# Side-chain swaps in a minibinder for acyl carrier protein

A conserved serine, the attachment point for the phosphopantetheine arm that holds growing acyl chains, is the signature residue of acyl carrier protein. That protein was the target for a 69-residue helical minibinder. The structures and binding effects described here may be plausible, but all were computed and none was measured.

Target sequence: MNNTLESATDTLDRVNEIVLEQVPDLAVRIGPADRFSQDLGIDSLTFVDILVKVEKNFDIEIDDDELASVQTVQDILDLIARKQ

Starting binder: SREGRRRVLLALKQIAINADDDDRRIVESIIRRFEAAGDDEDGQREVLRRFPPDFPPDVVDRLLAALDQ

The serine, Ser44, lay among the target's hydrophobic Leu45, Phe47, Val48 and Leu67, bordered by acidic Asp43, Glu55 and Asp64. The binder met this surface with helices 1 and 4. Every swap below was made in the binder, and each variant was compared with the parent sequence, meaning the best design up to that point.

## p.Ile15Ala

Ile15, in helix 1, only grazed the target's Ser44. With alanine there, the variant came out level in the prediction and was set aside. Ala15 made a backbone hydrogen bond to Ser44, and binder Ala11 and Ala66 gained packing while Leu63 lost it. These changes may have cancelled out.

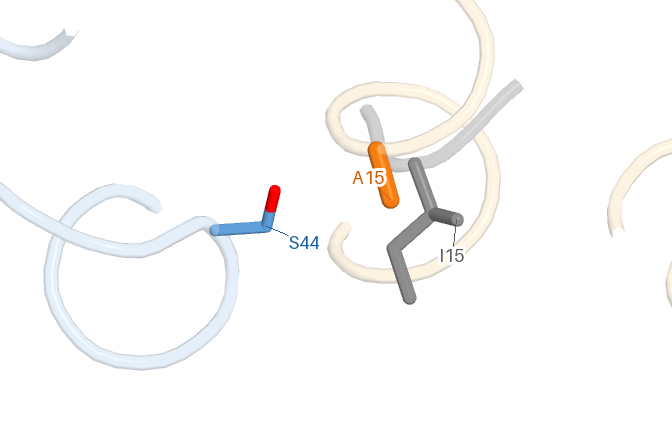
The p.Ile15Ala swap beside target Ser44, with the old side chain gray, the new one orange and target residues blue. Dashes in these pictures mark polar contacts in a single prediction; the discussion ignores those that don't recur across predictions.

## p.Lys13Arg

Lys13, in helix 1, lay against the target's Asp64 and formed a salt bridge with it. The prediction could not separate arginine from lysine, so lysine stayed. Arg13 preserved the bridge but not the packing, while binder Leu10 reached target Asp64 and Leu67. Either positive side chain could apparently supply the charge pair.

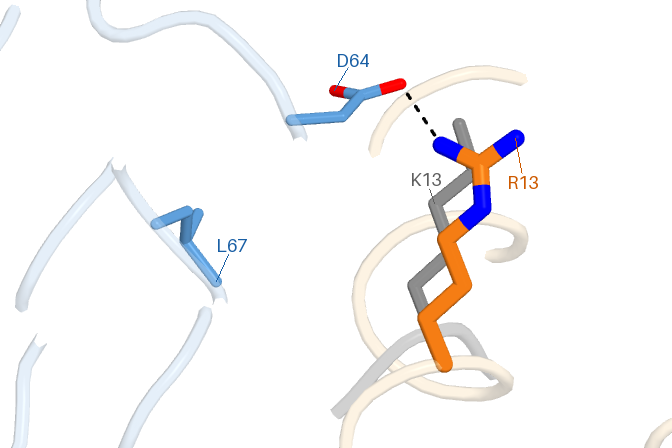
The p.Lys13Arg swap with target Asp64 and Leu67.

## p.Ile15Met

Here methionine replaced Ile15, with its faint touch on target Ser44. The variant came out ahead in the prediction and became the parent sequence. Met15 also merely brushed Ser44, so the contacts did not explain the gain.

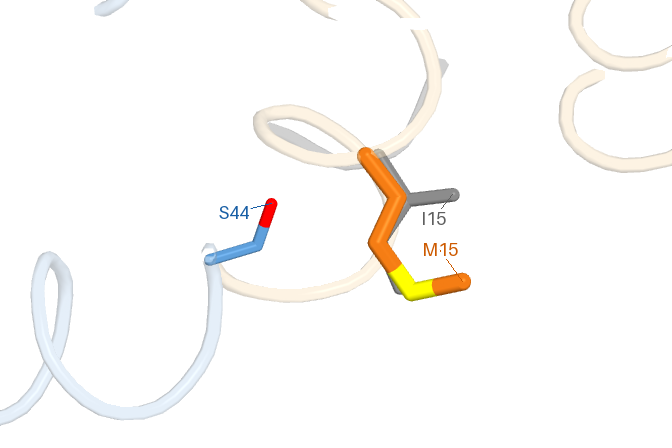
The p.Ile15Met swap beside target Ser44.

## p.Arg33Asp

Arg33, in helix 2, had no lasting contact with the target. Reversing its charge left the prediction about even, and the swap was dropped. Asp33 made no lasting contact either, probably lying too far away to matter.

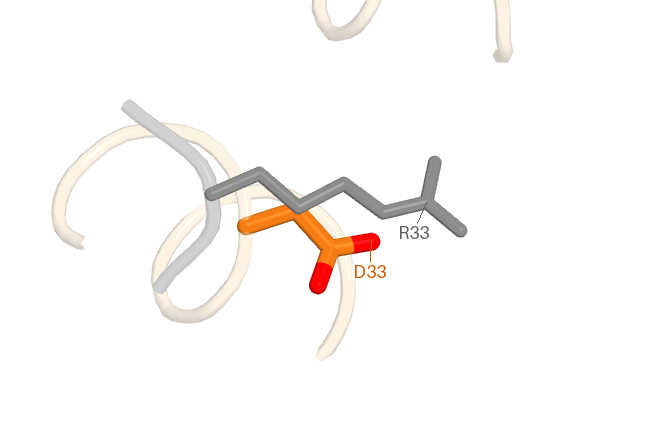
The p.Arg33Asp swap, with no target residue near enough to draw.

## p.Arg6Asn + p.Leu10Ile

In helix 1, Arg6 formed a salt bridge with target Glu55 and a hydrogen bond to the backbone of target Ile62. Leu10 rested on the target's Val48, Asp64 and Leu67. This variant came out far behind in the prediction and was discarded. No reliable binding arrangement emerged. Asparagine lacks arginine's charge and reach, and isoleucine branches close to the backbone, so either swap could have been responsible.

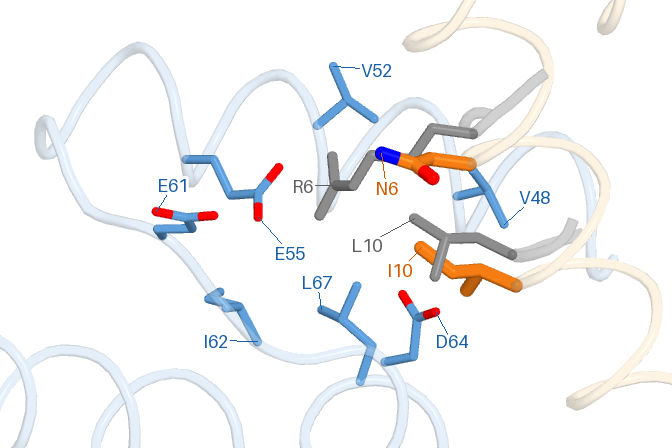
The p.Arg6Asn + p.Leu10Ile swaps with target residues including Val48, Glu55, Ile62 and Leu67.

## p.Leu10Tyr + p.Leu63Phe

Two leucines became aromatic: Leu10, on target Val48, Asp64 and Leu67, and Leu63, which packed from helix 4 against target Leu45. The pair came out behind in the prediction and was not kept. Tyr10 touched Val48 and Leu67 and hydrogen-bonded to the target's Ile62 backbone, while Phe63 still met Leu45. Binder Arg7 and Ala11 gained contacts, but Ile17 lost target Leu67. One or both rings may have shifted the fit.

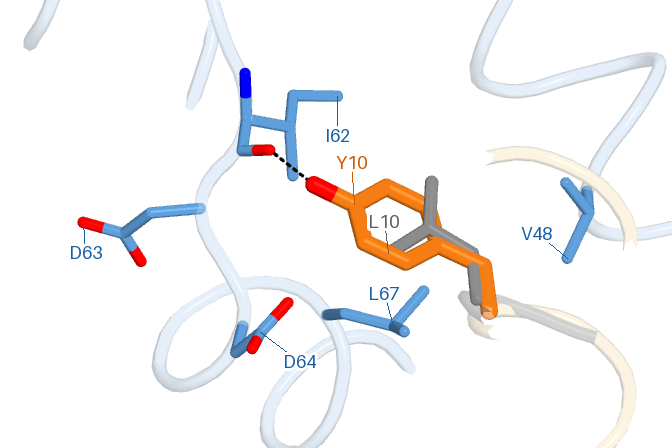
The p.Leu10Tyr swap with target residues including Val48, Ile62 and Leu67.

## p.Leu63Met

Leu63, packed against target Leu45, was exchanged for methionine. The result was a tie in the prediction, leaving the parent sequence unchanged. Met63 only skimmed target Ser44 and Leu45, but binder Arg7 settled on Val48 and Ala11 gained packing and a backbone hydrogen bond with Ser44. Gains on helix 1 perhaps offset the looser contact.

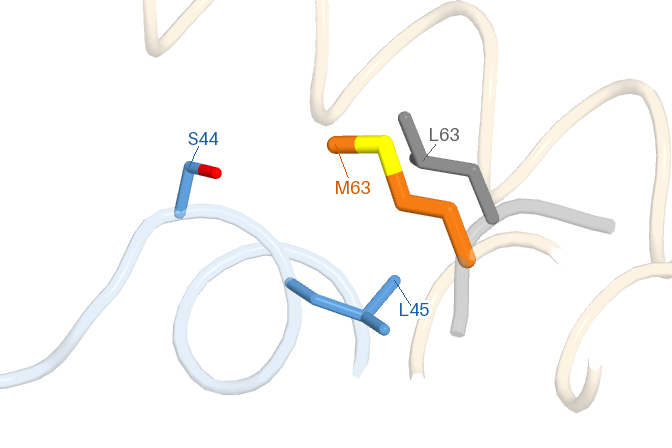
The p.Leu63Met swap with target Ser44 and Leu45.

## p.Leu10Met

Methionine replaced Leu10 over the target's Val48, Asp64 and Leu67. The variant came out neither ahead nor behind in the prediction, and leucine remained. Met10 kept Val48 and Leu67 and traded Asp64 for Leu51, suggesting that a flexible hydrophobic chain could do the same job.

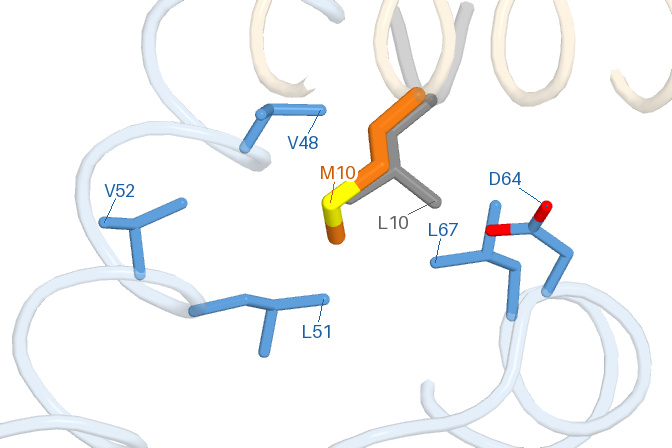
The p.Leu10Met swap with target residues including Val48, Leu51 and Leu67.

## p.Gln14Val + p.Leu67Val

Gln14, in helix 1, lay on target Ser44 and Phe47, whereas the binder's own Leu67, in helix 4, had no persistent target contact. Together the swaps came out ahead in the prediction, and both were carried forward. Val14 retained Ser44 and Phe47, Val67 stayed clear of the target, and binder Arg6 lost its hydrogen bond to target Ile62. A small nonpolar group plausibly suited the phenylalanine ring better than an amide, although neither swap was tested alone.

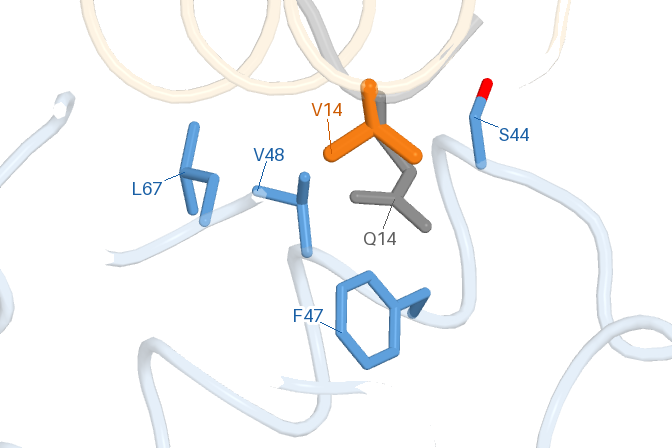
The p.Gln14Val swap with target Ser44, Phe47, Val48 and Leu67.

## p.Lys13Arg in the Val14 background

Lys13 still packed against target Asp64 and paired with its charge. This time arginine came out behind in the prediction, so lysine was retained. Arg13 kept both interactions and added target Leu67, leaving no obvious cause for the decline. An extra contact did not guarantee a better design.

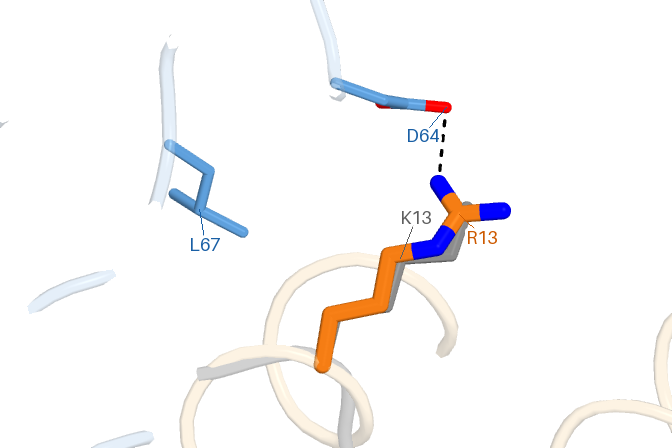
The p.Lys13Arg swap with target Asp64 and Leu67.

## p.Leu10Met in the Val14 background

Leu10 now touched target Val48 and Leu67. Methionine put the variant ahead in the prediction and entered the parent sequence. Met10 packed only on Val48, so added contacts were not the reason. Given the earlier tie, its flexibility may have become useful only with Val14 one helical turn away.

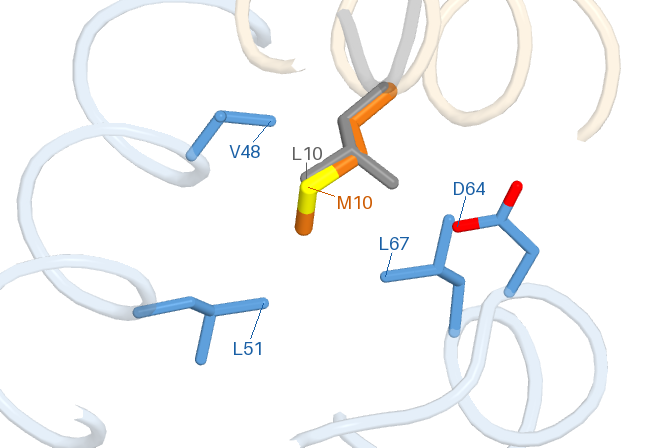
The p.Leu10Met swap with target Val48, Leu51, Asp64 and Leu67.

## p.Leu64Asn

The binder's Leu64, in helix 4, made no regular contact with the target. The asparagine variant came out behind in the prediction and was abandoned. Asn64 made none either. Asparagine is polar and a poor helix former, so it may have unsettled the binder's own fold.

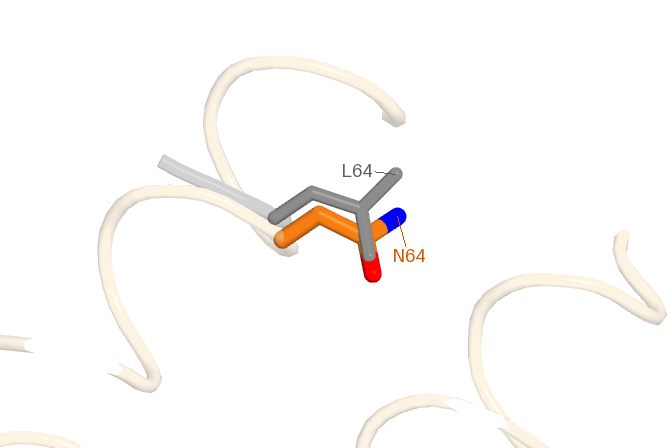
The p.Leu64Asn swap, with no target residue within drawing range.

## p.Val14Phe + p.Arg62Val

Val14 sat against target Ser44, Phe47 and Leu67. Arg62, in helix 4, formed a salt bridge with target Asp43, packed on Leu45 and hydrogen-bonded to Thr46. The prediction placed this variant far behind, and it went no further. Phe14 exchanged Leu67 for target Ser37, which binder Asn18 also reached, and Val62 kept only Leu45. Losing two polar interactions was a likely cost, but the bulky ring could also have contributed.

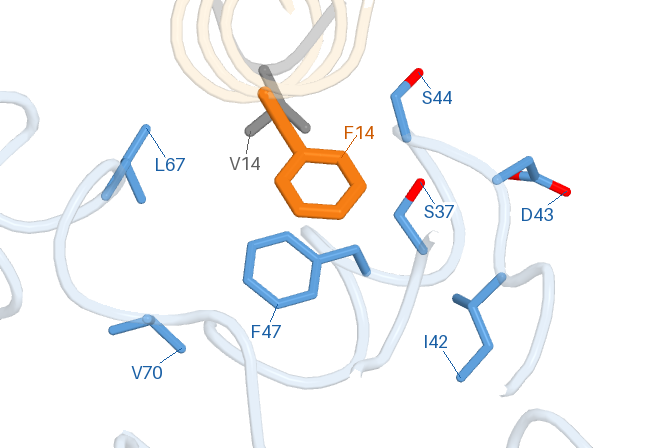
The p.Val14Phe swap with target residues including Ser37, Ser44, Phe47 and Leu67.

## p.Leu63Met in the Met10 and Val14 background

Leu63 was still resting on target Leu45. With methionine, the variant came out ahead in the prediction and took over as the parent sequence. Met63 again touched Ser44 and Leu45 only lightly, but binder Val59 now packed on target Asp43. The pliable side chain may have let helix 4 settle better, a benefit that appeared only after the intervening swaps.

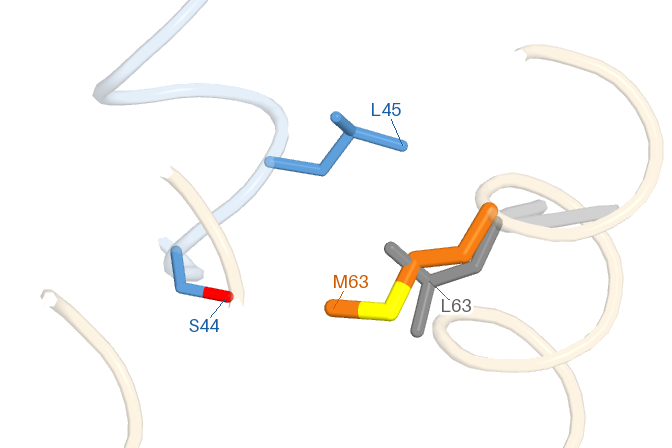
The p.Leu63Met swap with target Ser44 and Leu45.

## p.Val59Leu

Val59, in helix 4, leaned on target Asp43. Leucine came out about level in the prediction and was not adopted. Leu59 made glancing contacts with target Asp43, Ser44 and Leu45, while binder Arg62 lost its packing on Leu45. The extra length seemed to redistribute contact without improving it.

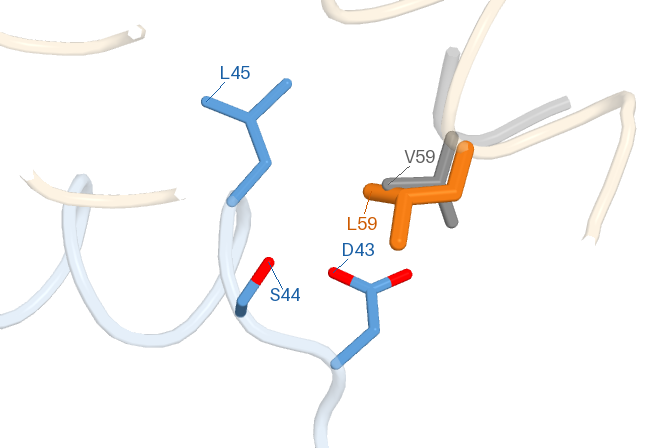
The p.Val59Leu swap with target Asp43, Ser44 and Leu45.

## p.Met63Val

Met63 lay lightly against target Ser44 and Leu45. Valine came out far behind in the prediction, and methionine stayed. Val63 only grazed Leu45, and binder Val59 lost target Asp43, though Ala66 gained Leu45. Shorter than leucine or methionine and less suited to a helix, valine may have disturbed how helix 4 was seated.

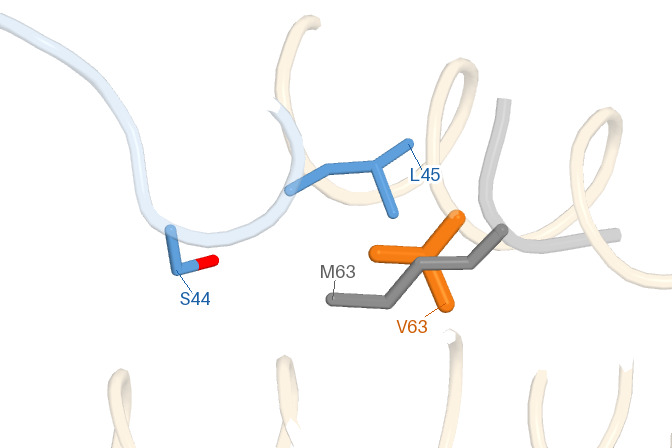
The p.Met63Val swap with target Ser44 and Leu45.

## The resulting design

The best design carried p.Leu10Met + p.Gln14Val + p.Ile15Met + p.Leu63Met + p.Leu67Val. It came out far ahead of the starting binder in the prediction, with a confidently modelled interface.

Final binder: SREGRRRVLMALKVMAINADDDDRRIVESIIRRFEAAGDDEDGQREVLRRFPPDFPPDVVDRMLAAVDQ

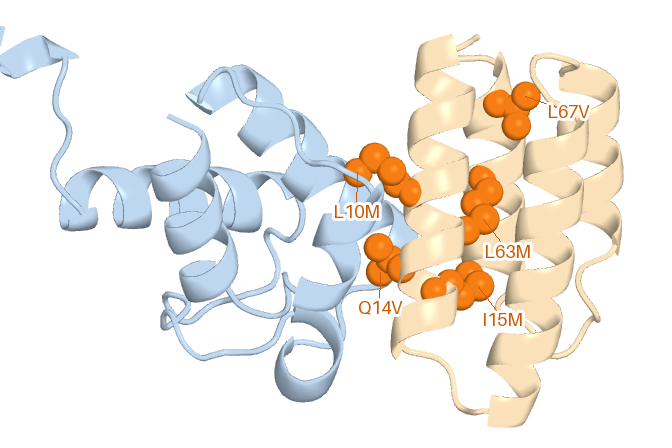
The whole final complex, with the target pale blue, the binder pale orange and side chains that differ from the start as orange spheres.

## What this target wants from a binder

The predictions favored a nonaromatic, hydrophobic face on helix 1. Binder Met10 covered target Val48 and Leu67, Ala11 fitted against Ser44 and Leu45, Val14 met Ser44, Phe47 and Leu67, and Ile17 reached Leu67 and Ala68. Methionine was preferred at binder positions 15 and 63 despite its light contacts, although at 10 and 63 it helped only once other swaps were present.

Around this core, the modelled interface paired binder charges with opposite target charges: Arg6 with Glu55, Arg7 with Asp49, Lys13 with Asp64, Arg62 with Asp43, and Glu3 with Lys56. Lysine was the safer choice at binder position 13, while position 59, beside target Asp43, accepted valine or leucine.

The predictions argued against valine at binder position 63 and asparagine at 64, even though the latter lay off the interface. Variants that removed Arg6 or Arg62, or placed rings at 10, 14 or 63, also fell behind, but those swaps came in pairs and their separate costs remained unknown.